A nanobody against the malonate decarboxylase acyl carrier protein

The target is the bacterial malonate decarboxylase acyl carrier protein: METLNFKYAATKKISNRAHVGVVGSGDLEVLMEPSNDNFATVVIRTRFDGYKEIWKNILDEFFSTNAVAASFEINDFGATPGMVSMRLFQALEVSENE

The starting nanobody, numbered sequentially like the target and not by an antibody scheme: QVQLVESGGGLVQAGDSLRLACAASGIDFILYQMGWFRQAPGKEREYIARILPITGRAYYADSVKGRYTISRDNAKNTAYLQMNSLKPEDTANYYCAASRRLLGVTSAGDYAYWGQGTQVTVSS

Computed backbone of the complex, before any changes:
Amino acid sequence: METLNFKYAATKKISNRAHVGVVGSGDLEVLMEPSNDNFATVVIRTRFDGYKEIWKNILDEFFSTNAVAASFEINDFGATPGMVSMRLFQALEVSENE
Amino acid sequence: QVQLVESGGGLVQAGDSLRLACAASGIDFILYQMGWFRQAPGKEREYIARILPITGRAYYADSVKGRYTISRDNAKNTAYLQMNSLKPEDTANYYCAASRRLLGVTSAGDYAYWGQGTQVTVSS
């Protein structure tokens, strides 16, 4: 069990919170809340140690194109990098106003 | 190499329907928002519609709302634009575009990849 923390500069605002994903093997849960500061903050609770560089690479790419001011809480149950990216995109899609 | 290839354009009569397709290659399609733009002679490129990659939620410019439907088939790496009740003022070159940006992407500058376009001509 490892807890990782990341922070990114982010000025794009979102309107709605999002809660996506499931508690289950090979998946993850993402909770995203709008933030009034100019940062994206990410807290990751993962049951596997030693993957910090992989998490950093995924998050760097995601926030390079989608730097939103929000807090992200991620509970990881063994998701692949592809699943992580998909759930982050899904959370962002849910947060966009109609 | 990323390629977007539009098809389905042509000459039609006012009131007709057309379906455009945009076949994508060289990208991980499930991570890209797809959009359609059009450009009439002497005008700037106009935003028409966009569709989110995961939820499939669609957004439309007011000028086409109710007449056009954007869709996507992620298994075929293809986006579609169904155009109904076509008018002469819909005559334009239609472009598909792709972006990894998800929020508020209604400007041409928000899209990284573009097709060559397909001509739609609507006669009165």

All structures and binding effects here are computational predictions, not experimental measurements.

The first variant carries Y59->S in the binder's CDR2 and is predicted to be a weaker binder than the starting design. Y59 hydrogen-bonds to the backbone of target N97 and lies against E98, at the target's C-terminus. Serine keeps a hydroxyl but makes no lasting contact, probably because it is too short. The starting design remains the template, the best design so far and the one on which the next variant is built.

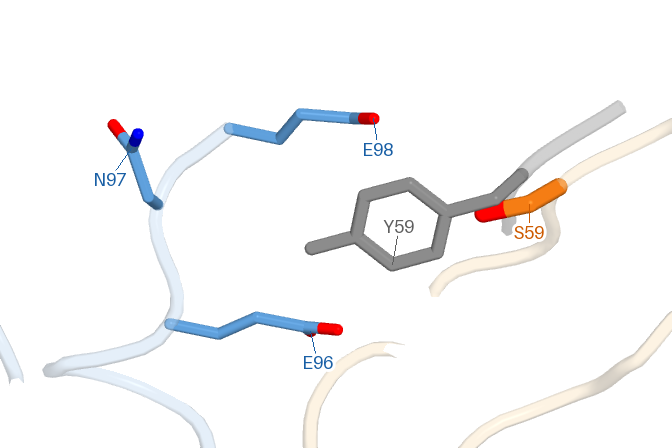
Y59->S beside target E96, N97 and E98, with the old side chain in gray, the new one in orange and target residues in blue. Only one of the repeated predictions is pictured each time, with dashes for its possible hydrogen bonds; the description keeps to bonds found in a majority of the models.

With L52->Y, also in CDR2, predicted affinity rises sharply. Leucine rests against target E93, whereas tyrosine extends to E96 as well. A glutamate has a nonpolar stalk beneath its charged tip, so a broad ring ending in a hydroxyl plausibly suits this acidic patch. Nearby, binder I54 gains contact with target M86, while binder R57 loses its hydrogen bond to the E96 backbone. This variant becomes the template.

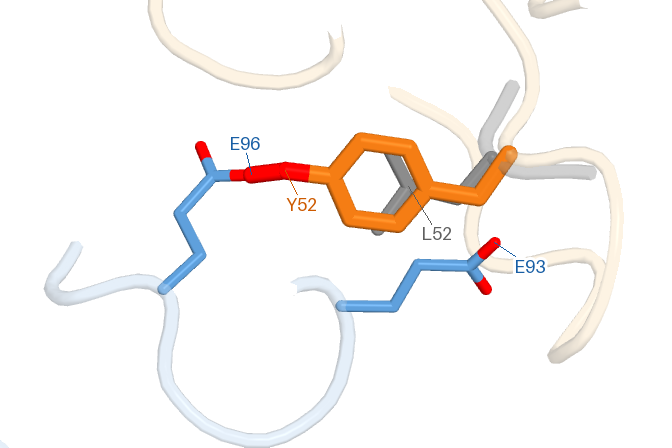
L52->Y with target E93 and E96.

If R50->Y, I54->H and L102->M are tested together, the variant should come out far behind the template. In the template, binder I54 lies on M86, F89, Q90 and E93 of a target helix, and L102 of CDR3 meets the same helix at F89, L92 and E93. R50 has no stable contact at this stage. Polar histidine may suit the largely nonpolar site at 54 poorly, but the variant yields no reliable model of the complex, and the substitutions cannot be judged separately.

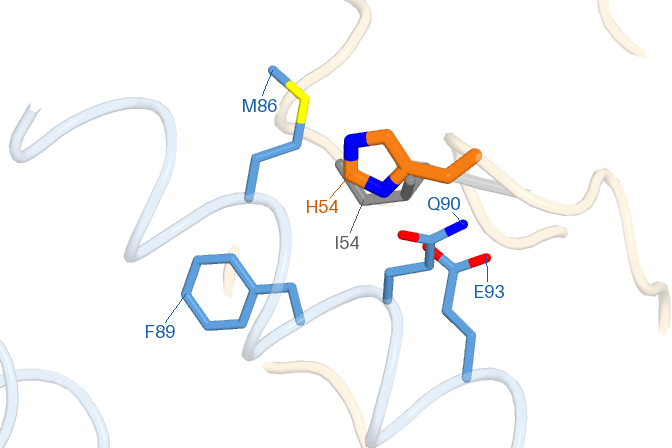
I54->H with target M86, F89, Q90 and E93.

The modelled binding of the variant with Y52->L, I54->L and R101->L falls far short of the template's. It gives up the ring that spans target E93 and E96, moves the branch point of residue 54, and replaces a CDR3 arginine that leans on target T65. Its placement on the target is uncertain. Undoing the earlier gain at 52 probably accounts for some of the loss.

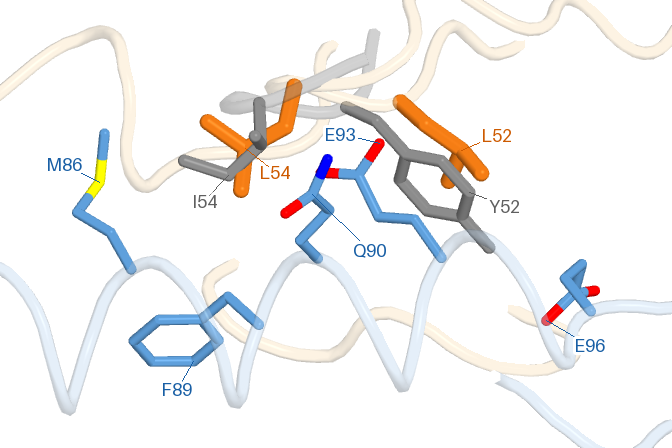
I54->L and Y52->L with target M86, F89, Q90, E93 and E96.

When I54->V alone is put into the binder, predicted affinity holds. Valine no longer reaches target F89, but it still covers M86, Q90 and E93 and keeps the backbone hydrogen bond to E93. The extra carbon of isoleucine therefore seems dispensable. With nothing gained, the template keeps I54.

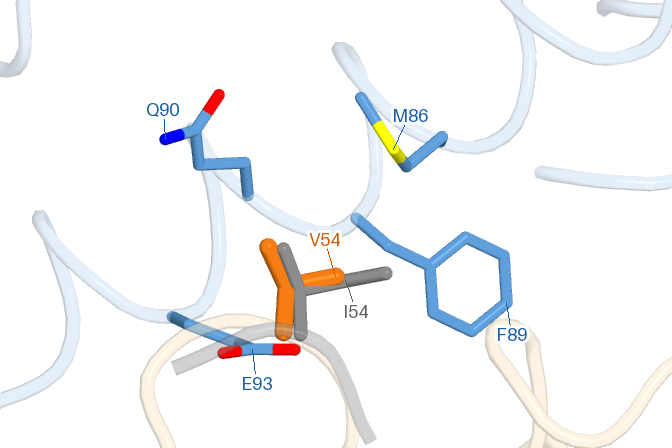
I54->V with target M86, F89, Q90 and E93.

The variant combining L31->F, Y52->H, T55->S and L103->Y is expected to be a much weaker binder than the template. In the template, L31 of CDR1 touches target S85 and F89, Y52 and T55 both engage E93, and L103 sits among K12, L92 and E96. Aromatic rings may crowd the leucine sites, while the smaller residues at 52 and 55 may cover E93 less well. No dependable structure emerges to distinguish these possibilities.

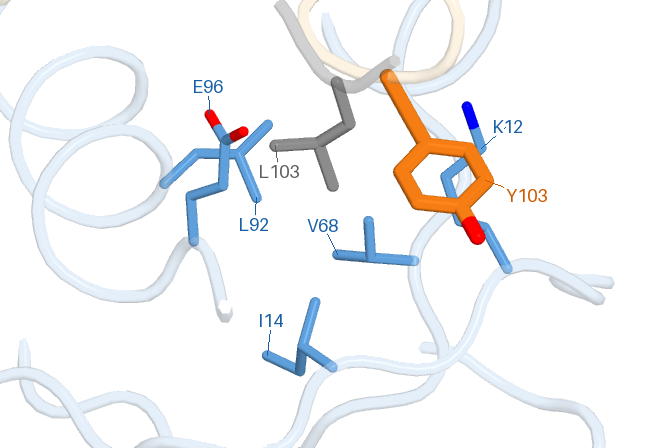
L103->Y, with the variant overlaid on the template's pose, near target K12, I14, V68, L92 and E96.

For the variant with Y32->T, Q33->T, I54->V and R57->K, computed affinity rises. R57 only grazes target E96, whereas lysine hydrogen-bonds to the backbone at E93 and E96. An ammonium group is well suited to the free carbonyls at the end of a helix. Binder Y59 also gains contact with E96 and E98, although R100 no longer lies against target E61. Positions 32 and 33 make no persistent contact before or after, and valine was neutral by itself. K57 is thus a plausible source of the gain, though it is not tested alone. All four substitutions enter the template.

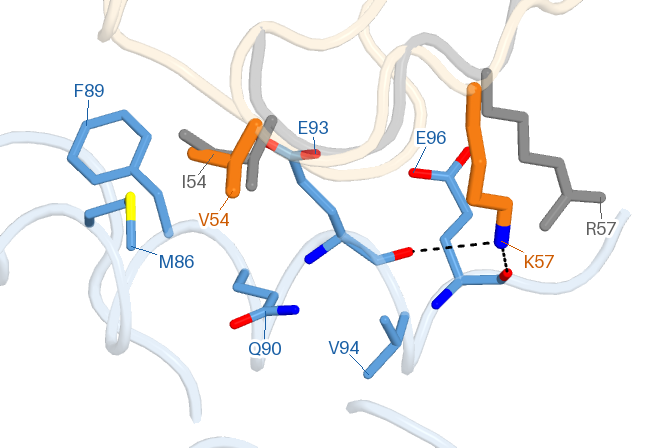
I54->V and R57->K with target M86, F89, Q90, E93, V94 and E96.

A variant with P53->Y, K57->Q, Y59->M and L103->Y should come out well behind this template. It removes the proline resting on target E93, the charge at 57, and the tyrosine that bonds to the backbone of E96 and N97. It also puts a ring where L103 fits against K12, L92 and E96. Any of these could be costly, and the model is too uncertain to say which.

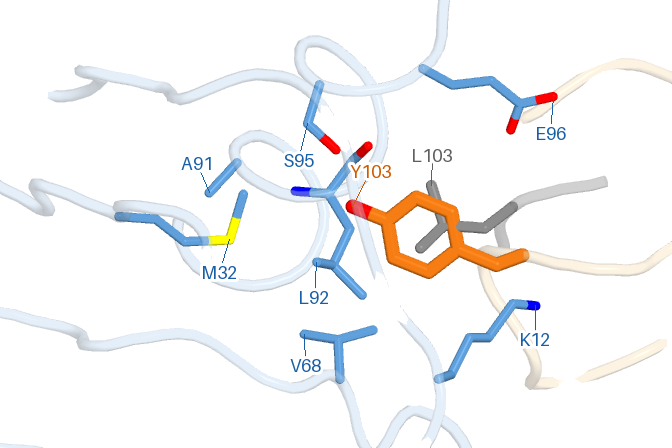
L103->Y, with the variant overlaid on the template's pose, among target K12, M32, V68, A91, L92, S95 and E96.

The V54->A variant is predicted to underperform the template by a wide margin. Valine covers target M86, Q90 and E93, and with alanine the binder finds no convincing position on the target. Isoleucine and valine serve about equally here, so the site appears to need more nonpolar bulk than a lone methyl group supplies.

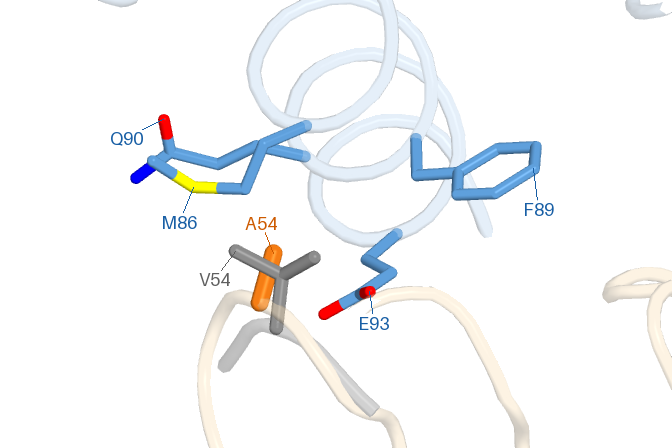
V54->A with target M86, F89, Q90 and E93.

When L31->P, P53->T and K57->T go in together, modelled affinity drops steeply. The original residues touch target S85 and F89, rest on E93, and bond to the backbone of E93 and E96, respectively. Threonine lacks the reach and charge of lysine, and adding or removing a proline may reshape a loop. These remain conjectures, since the complex cannot be modelled with confidence.

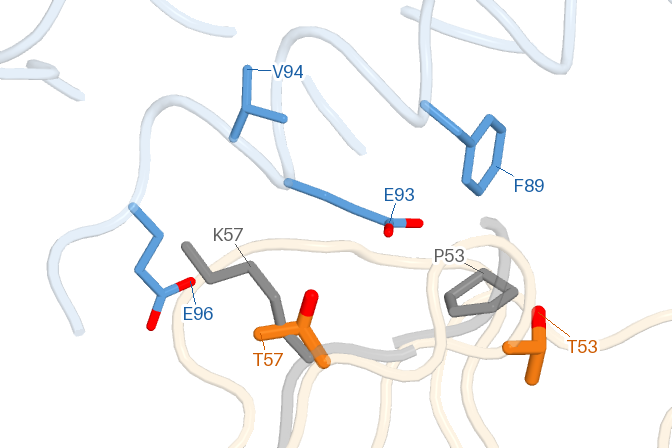
K57->T and P53->T, with the variant overlaid on the template's pose, beside target F89, E93, V94 and E96.

The variant with P53->N, R101->S and G104->R is computed to be a far weaker binder than the template. R101 only brushes target T65 and N66, but P53 lies on E93, and G104 bonds to E96 through its backbone. Glycine permits close approaches and backbone angles that arginine may not, even though a positive charge looks attractive beside a glutamate. No trustworthy structure is available to confirm this or to single out one substitution.

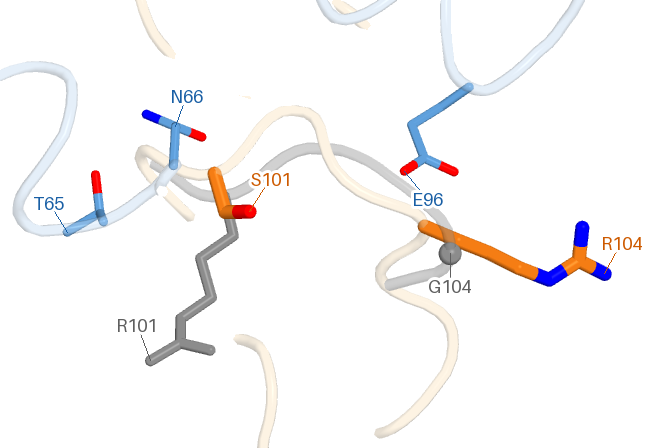
G104->R and R101->S with target T65, N66 and E96.

For L102->M alone, predicted affinity falls a long way. Like leucine, methionine contacts target F89, L92 and E93 and keeps the backbone hydrogen bond to N66, so the local contacts do not explain the result. The losses lie elsewhere: binder L31 leaves S85, P53 leaves E93, and K57 loses its bond to the E96 backbone. Branched leucine may seat the whole binder more precisely than flexible methionine does.

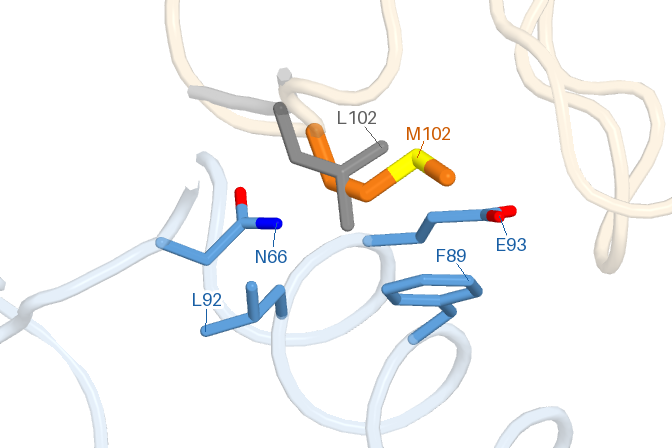
L102->M with target N66, F89, L92 and E93.

If Y52->W, K57->H, Y59->D and L102->E are tested together, the variant should trail the template badly. The binder shifts on the target. W52 still covers E93 and E96 and reaches N97, but it lacks the hydrogen bond that Y52 makes to E96 in this template. H57 moves to N97, D59 has no settled partner, and E102 scarcely meets the target. Binder R101 gains a salt bridge to E61, but R100 loses its own, as does R50 to E96. Added negative charge probably suits this acidic surface poorly, especially in place of a nonpolar anchor, though no substitution is isolated.

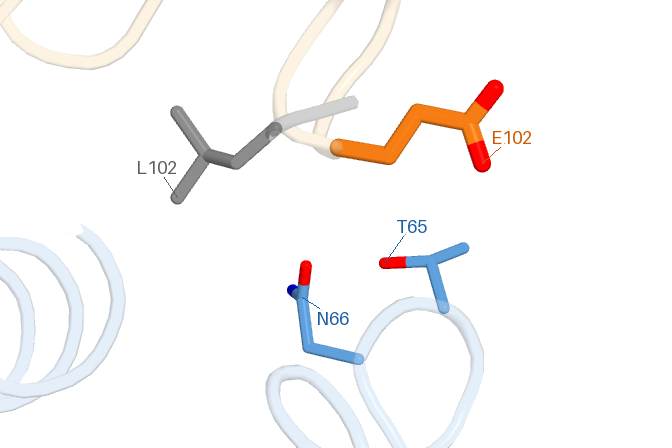
L102->E near target T65 and N66, with the template overlaid on the variant's pose.

With S99->T, R100->K and A108->V, all in CDR3, the binder is expected to outperform the template. K100 gives up the arginine's salt bridge to target E61, lies against T65 instead, and retains the backbone hydrogen bond to N66. That salt bridge is evidently not essential in the model. Positions 99 and 108 have no regular contact with the target in either form, although their β-branched replacements might steady the loop. The contacts leave the source of the gain unclear, and all three substitutions are carried forward.

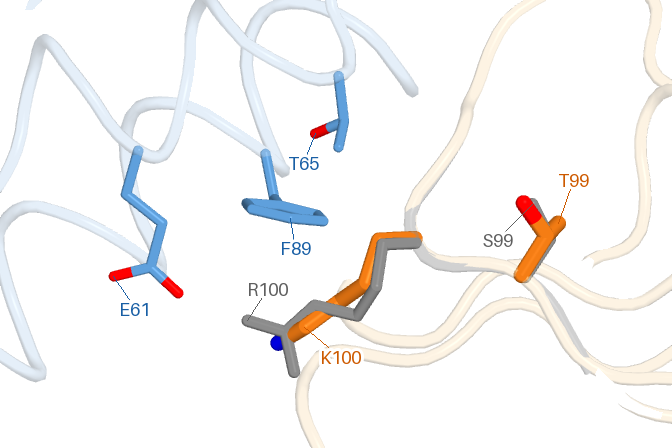
R100->K and S99->T with target E61, T65 and F89.

Putting R50->N, P53->R and L102->Y into the binder greatly lowers its predicted affinity. Asparagine cannot reproduce the salt bridge from R50 to target E96, and larger side chains replace P53 on E93 and L102 against F89, L92 and E93. The sensitivity of position 102 to methionine makes tyrosine a suspect, but no credible binding geometry is found, and the effects cannot be separated.

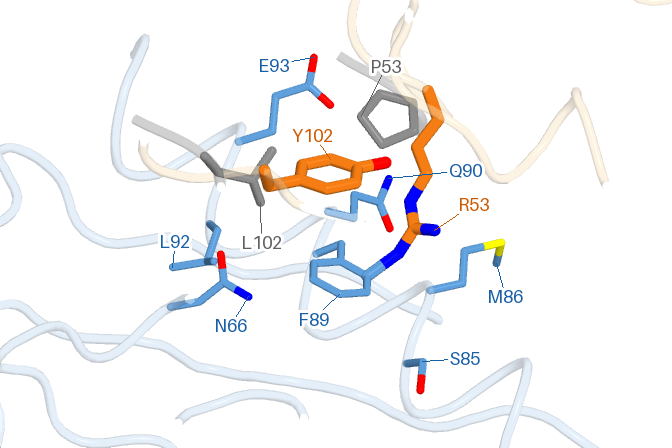
L102->Y and P53->R with target N66, S85, M86, F89, Q90, L92 and E93.

The Y52->S variant is predicted to be a much weaker binder than the template. Serine still touches target E93 but loses both the packing and the hydrogen bond to E96. Binder K57 and Y59 also let go of the E96 backbone and K100 leaves T65, which a new hydrogen bond from Y59 to E96 does not offset. Neither serine nor leucine reaches E96, suggesting that the value of tyrosine lies in spanning the two glutamates.

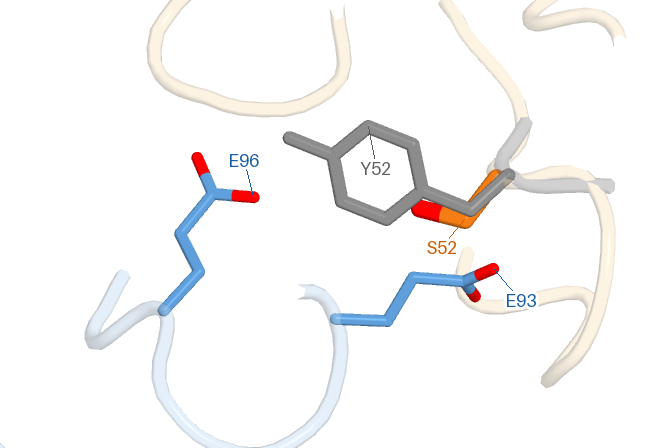
Y52->S with target E93 and E96.

The best design overall carries Y32->T, Q33->T, L52->Y, I54->V, R57->K, S99->T, R100->K and A108->V. Its interface is modelled with confidence, and it is predicted to bind far better than the starting design.

Its sequence is: QVQLVESGGGLVQAGDSLRLACAASGIDFILTTMGWFRQAPGKEREYIARIYPVTGKAYYADSVKGRYTISRDNAKNTAYLQMNSLKPEDTANYYCAATKRLLGVTSVGDYAYWGQGTQVTVSS

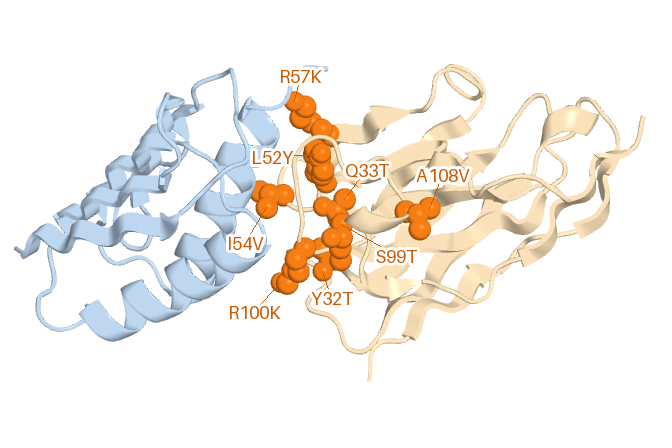
The final complex, with the target in pale blue, the binder in pale orange and the side chains that differ from the start as orange spheres.

The predictions favor a binder that covers the target helix from M86 to E93 with nonpolar side chains and meets the acidic C-terminus with hydrogen bonds and positive charge. Single substitutions give the firmest guidance on the binder's side: tyrosine at 52 across E93 and E96, valine or isoleucine at 54 on the helix, tyrosine at 59 reaching N97 and E98, and leucine at 102 against F89 and L92. The final model also supports keeping L31 on F89, P53 and T55 on E93, R50 and K57 directed at E96, and the backbone hydrogen bonds from K100 and L102 through G104 to target K12, N66 and E96, although the individual worth of these is untested. The predictions disfavor small side chains at 52, 54 and 59, and even the conservative methionine at 102. With less certainty, since these appear only in combination, they also disfavor replacing P53, enlarging residues 102 to 104, and adding acidic side chains to the interface.